A binder at this site faced a mixed chemical surface. Exposed leucine, methionine and aromatic side chains lay among acidic and basic ones, beside a strand whose backbone was open to hydrogen bonding. Covering such a patch means burying the greasy groups without leaving the polar ones stripped of water and short of partners. The target was a putative pre-16S rRNA nuclease from bacteria, and the binder was a nanobody.

Target sequence: MRILAVDPGMKRIGLALCDELEISVRPLVVLTARGVKRDAQAIAELARAHQVGRIVVGLPLNMDGTVGPSARRARKLAHRLRALTGLPVSLWDERLTSVEAEMLLRERGERPTPERVDQVAACVILQDFLTALRSDRAAIGGRGDHGATSLEGPS

Starting nanobody: DVQLVESGGGLVQPGGSLRLSCAASGRITSNTNMGWFRQAPGKEREFIGAIRWRDGVTYYALSEKGRFTISRDNSKNTLYLQMNSLRPEDTAVYYCAAWELIRDVDLGQFNYWGQGTLVTVSS

In silico complex, binder last:
């Protein structure tokens, strides 16, 4: 399934796409932000053109889980995308993503800059989303493979 | 929905250690993060650190100076906070939280919270 990841930055919106097999992740385009309504329309057109089957939108919550201006905007964008496309749209909690990105850059001996992080942000969201989906599928299968426990997996 | 119950708080002398527990019930999956927060009197709630449940990788607030260690027991759905070299300024209510990485756009609640456990560091 082709999955489109959206990093809804204040000035720029990063887009990334995976292949039909959900193996490779590539940057697609960076859009200039023009307001949630226009941005949603542009992203919906790109989702159609690339035969996207699912959209994931980064959600930049405050660390305590409260919704600030950036997270409010991201939620509005996600709602509009679902309405315009009829596709499944998910939010990705970004609270730990910046910490993970800094750790990866330090392992390479690089100092993380805001520009460097912004350039790869949509790809990071999509890679992390795919990893979480694979891990969730494996954990459910592992817990549910032995008889009656499969009926008790979901609460 | 997830229910969280903290325990292990209490009175401890400066320089002492304390281990907090957070028992989770309900749906805990590979899509779950759990973490610790604290709120001192008159201050805002402060992030301490979190664990990514799928692989046990821990993350700490940048201000954290290595006195606190987060761990888990996956078989008991329990999160731990080991606090060492405690100081009077560590006095706070400590909260456990859980959240999902992948969220439905219609859900309004982003954290499940425990009721908190009081830690008092005083001689």
């Amino acid at each position: 399934m082709r999955i489109l990841a959206v990093d809804p930055g204040m000035k720029r919106i990063g887009l990334a796409l995976c292949d039909e097999l959900e193996i490779s992740v590539r940057p697609l385009v960076v859009l200039t932000a023009r307001g949630v309504k226009r941005d949603a329309q542009a992203i919906a057109e790109l989702a159609r053109a690339h035969q996207v089957g699912r959209i994931v939108v980064g959600l930049p919550l405050n660390m305590d889980g409260t919704v600030g201006p950036s997270a409010r905007r991201a939620r509005k964008l996600a709602h509009r995308l679902r309405a315009l496309t009829g596709l499944p749209v998910s939010l990705w909690d970004e609270r730990l993503t910046s910490v993970e990105a800094e750790m990866l850059l330090r392992e390479r001996g690089e100092r993380p800059t805001p520009e460097r992080v912004d350039q790869v942000a949509a790809c990071v969201i999509l890679q992390d989303f795919l990893t979480a989906l694979r891990s969730d599928r494996a954990a459910i299968g592992g817990r549910g493979d032995h008889g009656a426990t499969s009926l008790e997996g979901p609460s | 929905d997830v229910q969280l119950v903290e325990s292990g708080g209490g009175l401890v002398q400066p320089g002492g250690s304390l281990r907090l527990s957070c028992a989770a019930s309900g749906r805990i999956t590979s899509n779950t993060n759990m973490g610790w927060f604290r709120q001192a009197p008159g201050k805002e709630r402060e992030f301490i650190g979190a664990i990514r449940w799928r692989d046990g990788v821990t993350y700490y607030a940048l201000s954290e100076k290595g006195r606190f260690t987060i761990s888990r027991d996956n078989s008991k759905n329990t999160l731990y906070l080991q606090m060492n070299s405690l100081r009077p300024e560590d006095t706070a209510v400590y909260y456990c939280a859980a959240w999902e990485l992948i969220r439905d756009v219609d859900l309004g609640q982003f954290n499940y919270w425990g009721q908190g456990t009081l830690v008092t560091v005083s001689s």

All structures and binding changes described here were predictions of a computational model, not experimental observations. Residues are numbered sequentially along each chain, without an antibody numbering scheme. Each design carried one swap and was compared with the template, the best sequence up to that point.

At the start, the binder's CDR3 ran along target strand residues L91 to D93, its CDR2 met the target helix bearing L96 and E100, and its framework residues F37 and F47 covered target M63.

The first design, S30G in CDR1, left predicted binding about the same. The serine had only grazed target S135, and glycine made no lasting contact, so there was apparently little to lose.

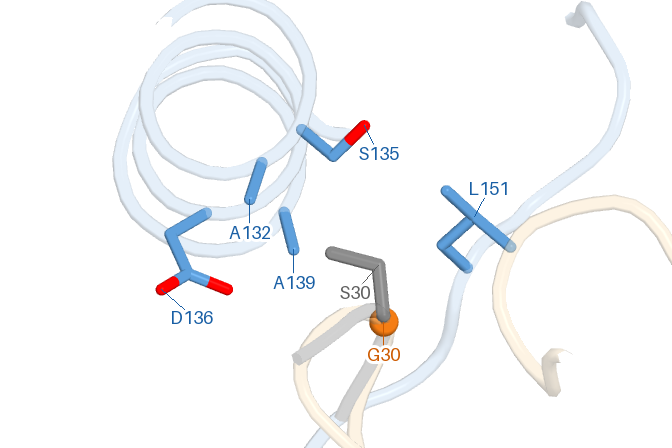
S30G near target S135 and D136, with the old side chain in gray, the new residue in orange and target residues in blue. Only one of the repeated predictions is pictured each time, with dashes for its possible hydrogen bonds; the text counts only contacts that most of the models share.

N111R, in CDR3, was predicted to diminish binding sharply. The asparagine had hydrogen-bonded to target R95 and the backbone of target D64. The variant could not be placed reliably on the target, but a long cation beside R95 would plausibly bring both crowding and repulsion.

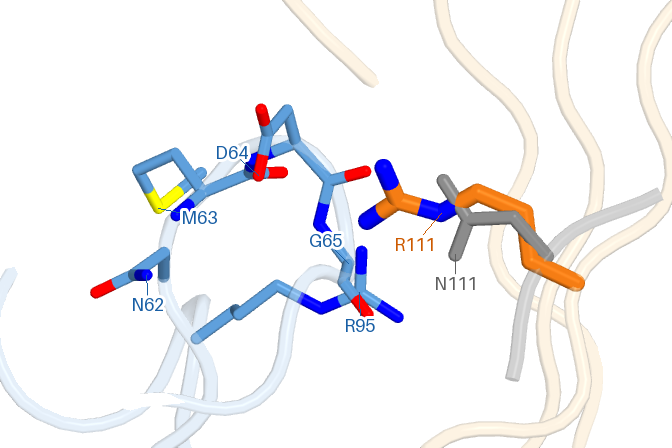
N111R laid onto the template's pose, beside target D64 and R95.

With L101H, also in CDR3, the design ranked level with the template. Like leucine, histidine rested against target W92 and paired its backbone with that of target D93. A compact ring seemed able to do the same job, though with no advantage, and leucine stayed.

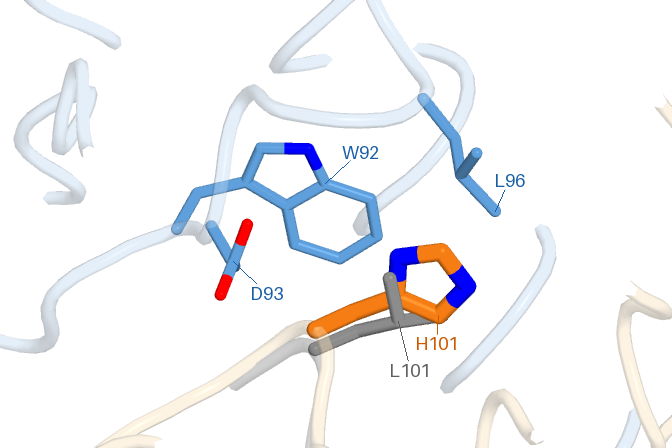
L101H with target W92, D93 and L96.

L101F, at the same position, ranked worse. The contacts with target W92 and D93 survived, but the binder shifted, so that its F37 left target D64 and its L107 lost a backbone hydrogen bond to target R75. The larger ring may have fitted only at the expense of contacts elsewhere.

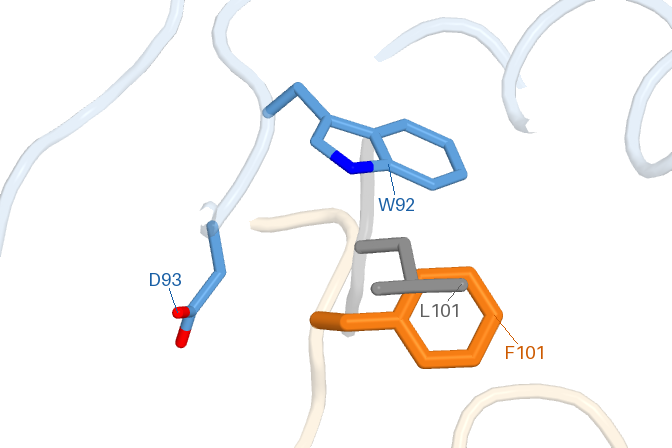
L101F with target W92 and D93.

The CDR3 swap W99Y was computed to be strongly unfavorable. Tryptophan had lain against target D93 and R95, while the tyrosine variant gave no trustworthy bound arrangement. Aromatic residues are not interchangeable, and the broad indole probably covered these charged side chains in a way the smaller ring could not.

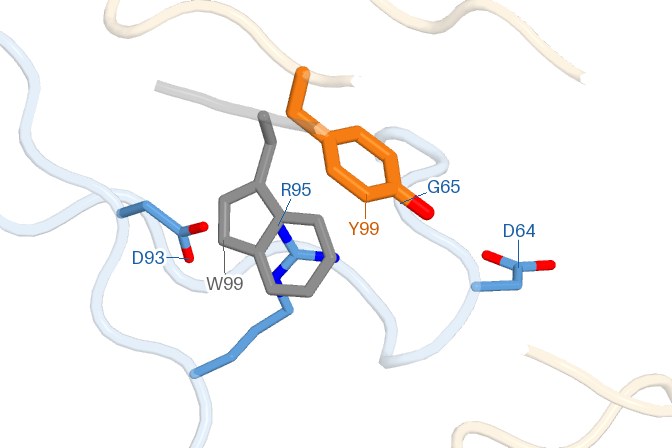
W99Y beside target D93 and R95.

After N31K in CDR1, predicted binding was much weaker. The asparagine had made only glancing contact with target D136, and the lysine variant's placement was uncertain. Lysine near aspartate looks attractive on paper, and the contacts did not explain the loss.

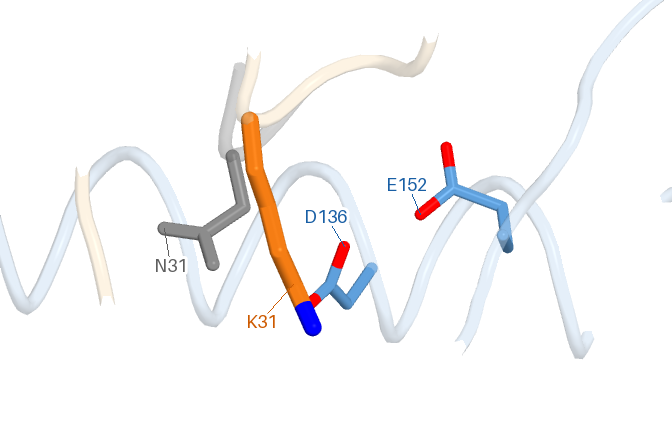
N31K with target D136 and E152.

S30I was expected to leave affinity essentially unchanged. Isoleucine settled against target S135, which serine had merely brushed, but a hydrocarbon probably gains little from a small polar partner. The starting sequence remained the template.

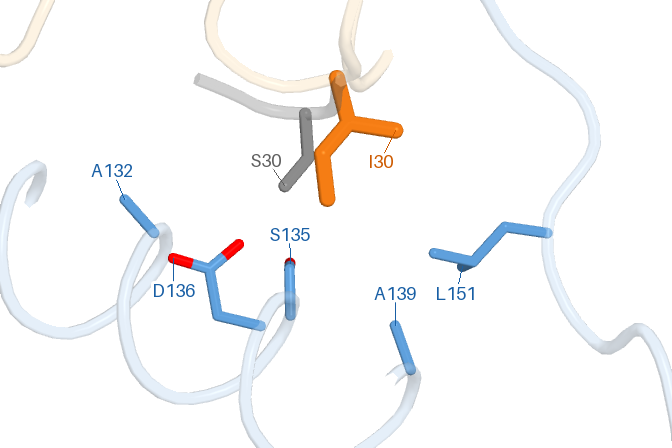
S30I near target A132, S135 and D136.

N33V, in CDR1, was predicted to boost binding greatly. Asparagine had scarcely reached target L96, whereas valine packed against it. A polar amide is costly to bury beside leucine, so a small hydrocarbon likely made the better match. The gain came even though binder R52 lost its salt bridge to target E100, and this design became the template.

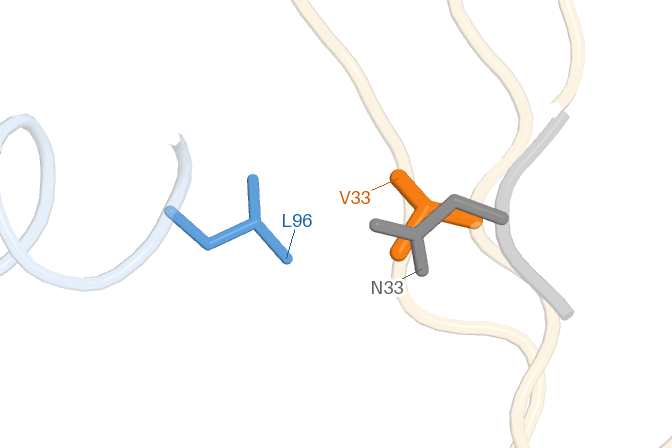
N33V beside target L96.

On that background, V105L in CDR3 was computed to be neutral. Valine had contacted target H79, R82, V89 and L91. Leucine kept that packing and reached target A78, but the backbone hydrogen bond to H79 disappeared, as did the contact of binder R54 with target T131. Gains and losses may have cancelled, and valine was retained.

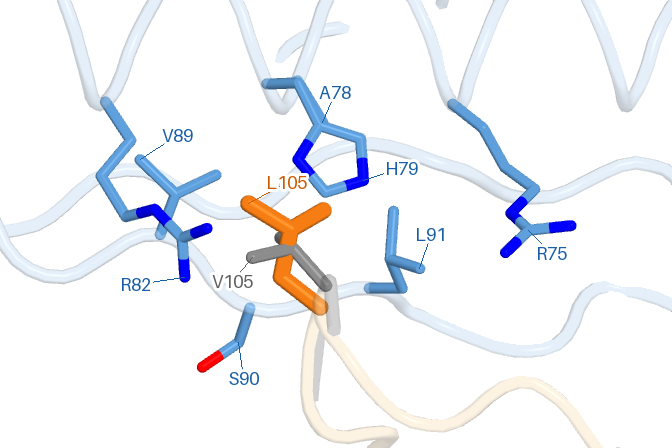
V105L among target A78, H79, R82, V89 and L91.

The design carrying T58H in CDR2 ranked far worse. Threonine had lightly touched target M103, and histidine found no steady partner. Binder R52 and R54 even gained salt bridges, to target E100 and D128 respectively, so the contacts left this result unexplained.

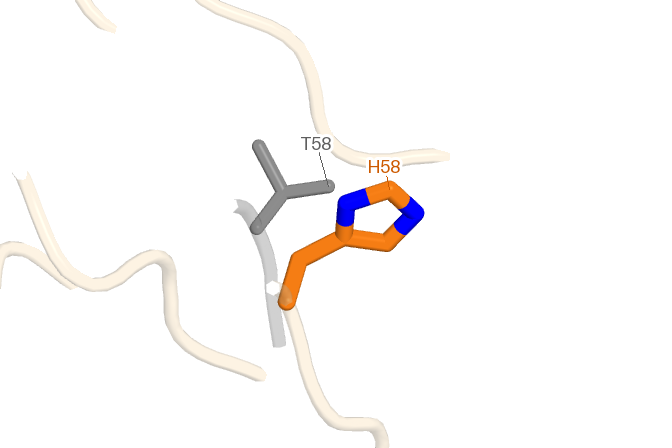
T58H, with no target residue close enough to be drawn.

Next door, Y59V was expected to reduce affinity substantially. Tyrosine had stretched across target L96, V99 and E100, but valine no longer reached E100. The binder also moved, and its F110 came away from target R75. The long aromatic side chain may have helped set how the nanobody sat on this helix.

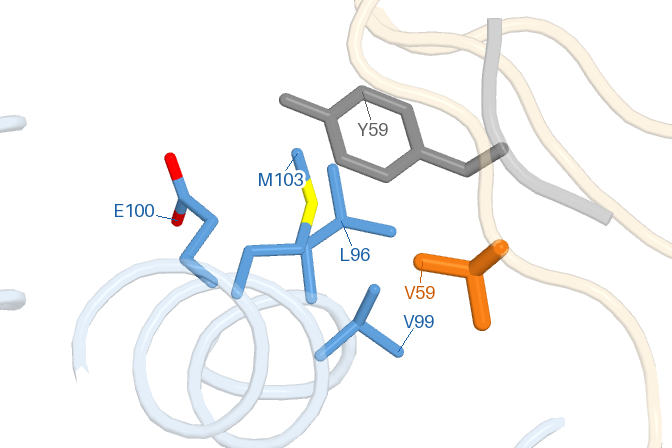
Y59V with target L96, V99, E100 and M103.

L101K made predicted binding far weaker. Lysine preserved the contacts with target W92 and D93, but binder V33 parted from target L96 and binder I102 from target A132. Binder R103 gained a salt bridge to target D93 while approaching the like charge of target R95. The added charge seemed to unsettle the surrounding nonpolar packing.

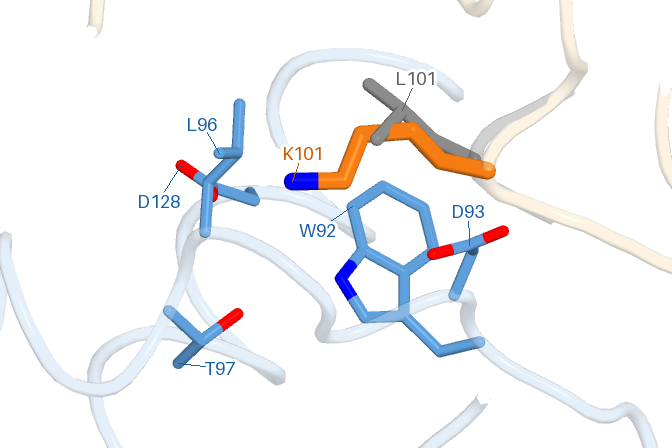
L101K near target W92, D93, L96 and D128.

N111G was computed to be highly unfavorable. Glycine could not replace the asparagine's hydrogen bonds to target D64 and R95, and binder F37 also lost contact with D64. New contacts elsewhere, including a hydrogen bond from binder Y59 to target E100, did not compensate. Together with N111R, this suggested a need for a short, neutral hydrogen-bonding side chain.

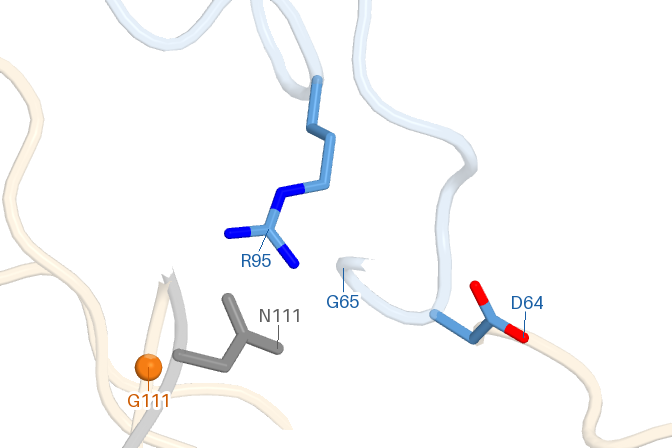
N111G with target D64, G65 and R95.

L101S ranked far worse than the template. Serine hardly met target W92, and the backbone pairing with target D93 was gone. The binder shifted, drawing its F110 off target L59 and V67. Even a backbone hydrogen bond, it appeared, could depend on a side chain large enough to hold the loop in place.

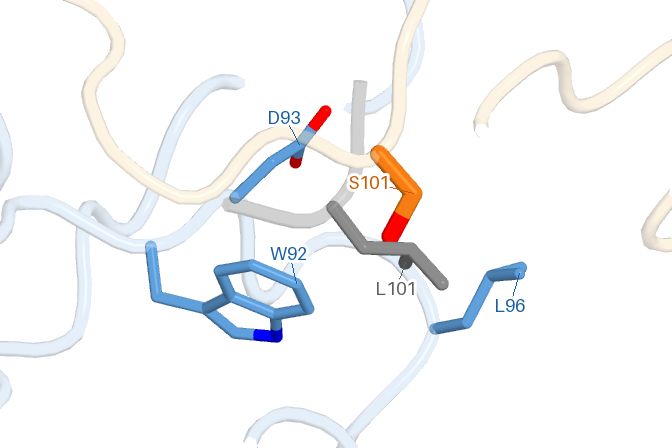
L101S beside target W92, D93 and L96.

I102V, in CDR3, was predicted to diminish binding severely. Isoleucine had nestled against target W92, F129 and A132, and valine kept the aromatic partners but fell short of A132. Removing a single carbon probably left a gap in a closely fitted hydrophobic cluster.

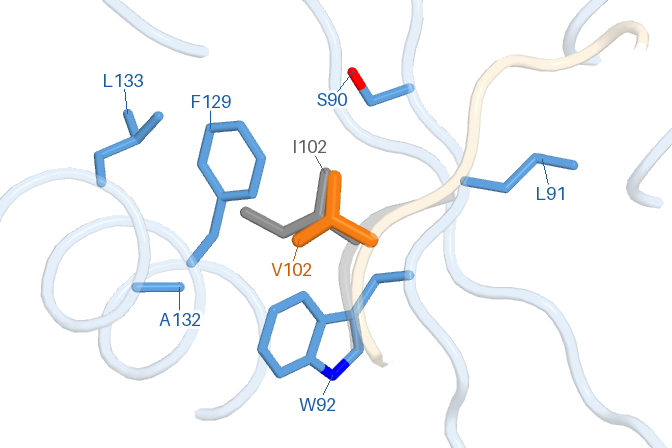
I102V among target W92, F129 and A132.

For F110Y, further along CDR3, predicted binding was about unchanged. Both rings lay on target L59, L61 and V67, and tyrosine replaced packing against target R75 with a hydrogen bond to it. That bond may only have repaid the cost of taking the hydroxyl out of water. The template kept phenylalanine.

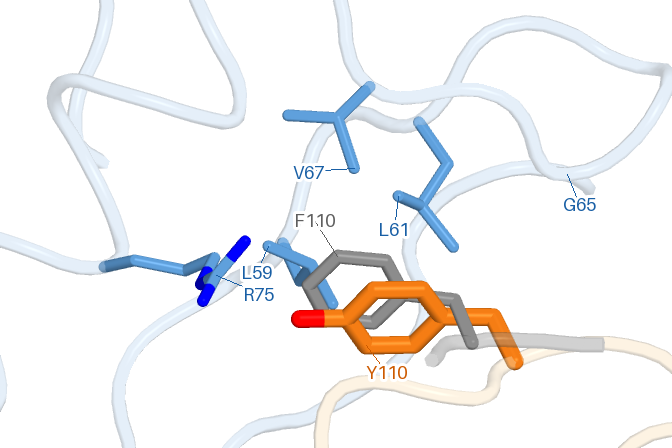
F110Y with target L59, L61, V67 and R75.

The CDR3 swap L107S was expected to enhance affinity. In the template, leucine only skimmed target R75. With serine, the backbone hydrogen bond to R75 seen in the starting complex was present again, and binder V105 gained contact with target A78. Shedding a bulky, little-used side chain may have let the loop sit closer. This swap was kept.

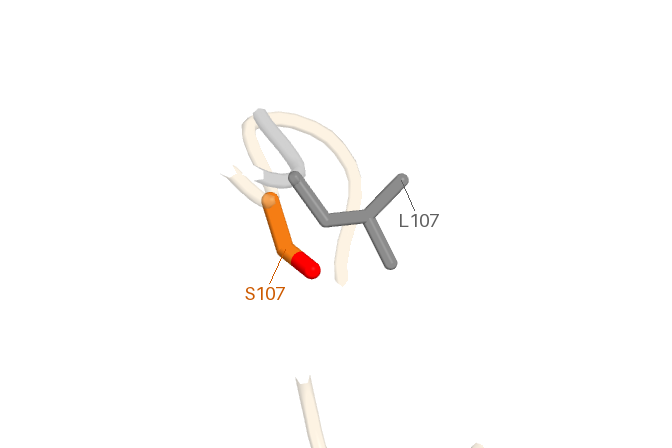
L107S, with no target residue near enough to be shown.

The best design overall was N33V/L107S, which ranked far better than the start and had a confidently modelled interface.

Final nanobody: DVQLVESGGGLVQPGGSLRLSCAASGRITSNTVMGWFRQAPGKEREFIGAIRWRDGVTYYALSEKGRFTISRDNSKNTLYLQMNSLRPEDTAVYYCAAWELIRDVDSGQFNYWGQGTLVTVSS

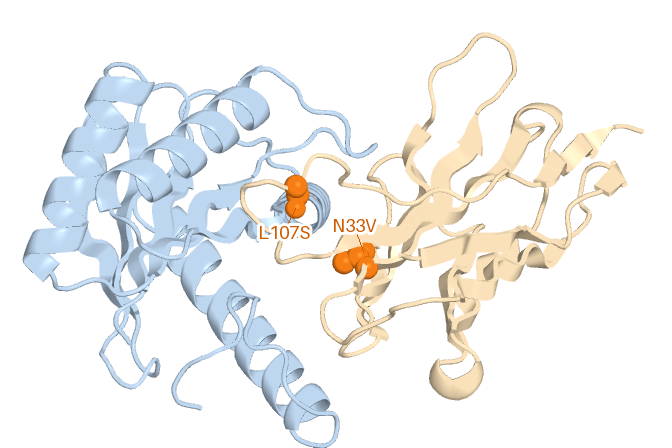
The whole final complex, with the target in pale blue, the binder in pale orange and the side chains of N33V/L107S as orange spheres.

The predictions favored a binder anchored by CDR3, with the backbones of its residues 101 and 103 paired to target D93 and L91. Around that pairing they favored tryptophan at binder position 99, a medium-sized leucine or histidine at 101, isoleucine at 102 and asparagine at 111. Binder position 105 accepted valine or leucine, 110 accepted phenylalanine or tyrosine, and 107 did better with a small serine than with leucine. Against the target helix bearing L96, the preference was for nonpolar valine at binder position 33 and a long aromatic at 59. Binder F37 and F47 on target M63, and the salt bridge from binder D106 to target R82, were present at both start and finish but were never varied. Binder position 30 tolerated both swaps tried.

The changes to avoid, by these predictions, were positive charge at binder positions 31, 101 or 111, smaller side chains at 59, 99, 102 or 111, serine or phenylalanine at 101, and histidine at 58. Close nonpolar fit and well-placed hydrogen bonds generally counted for more than added salt bridges.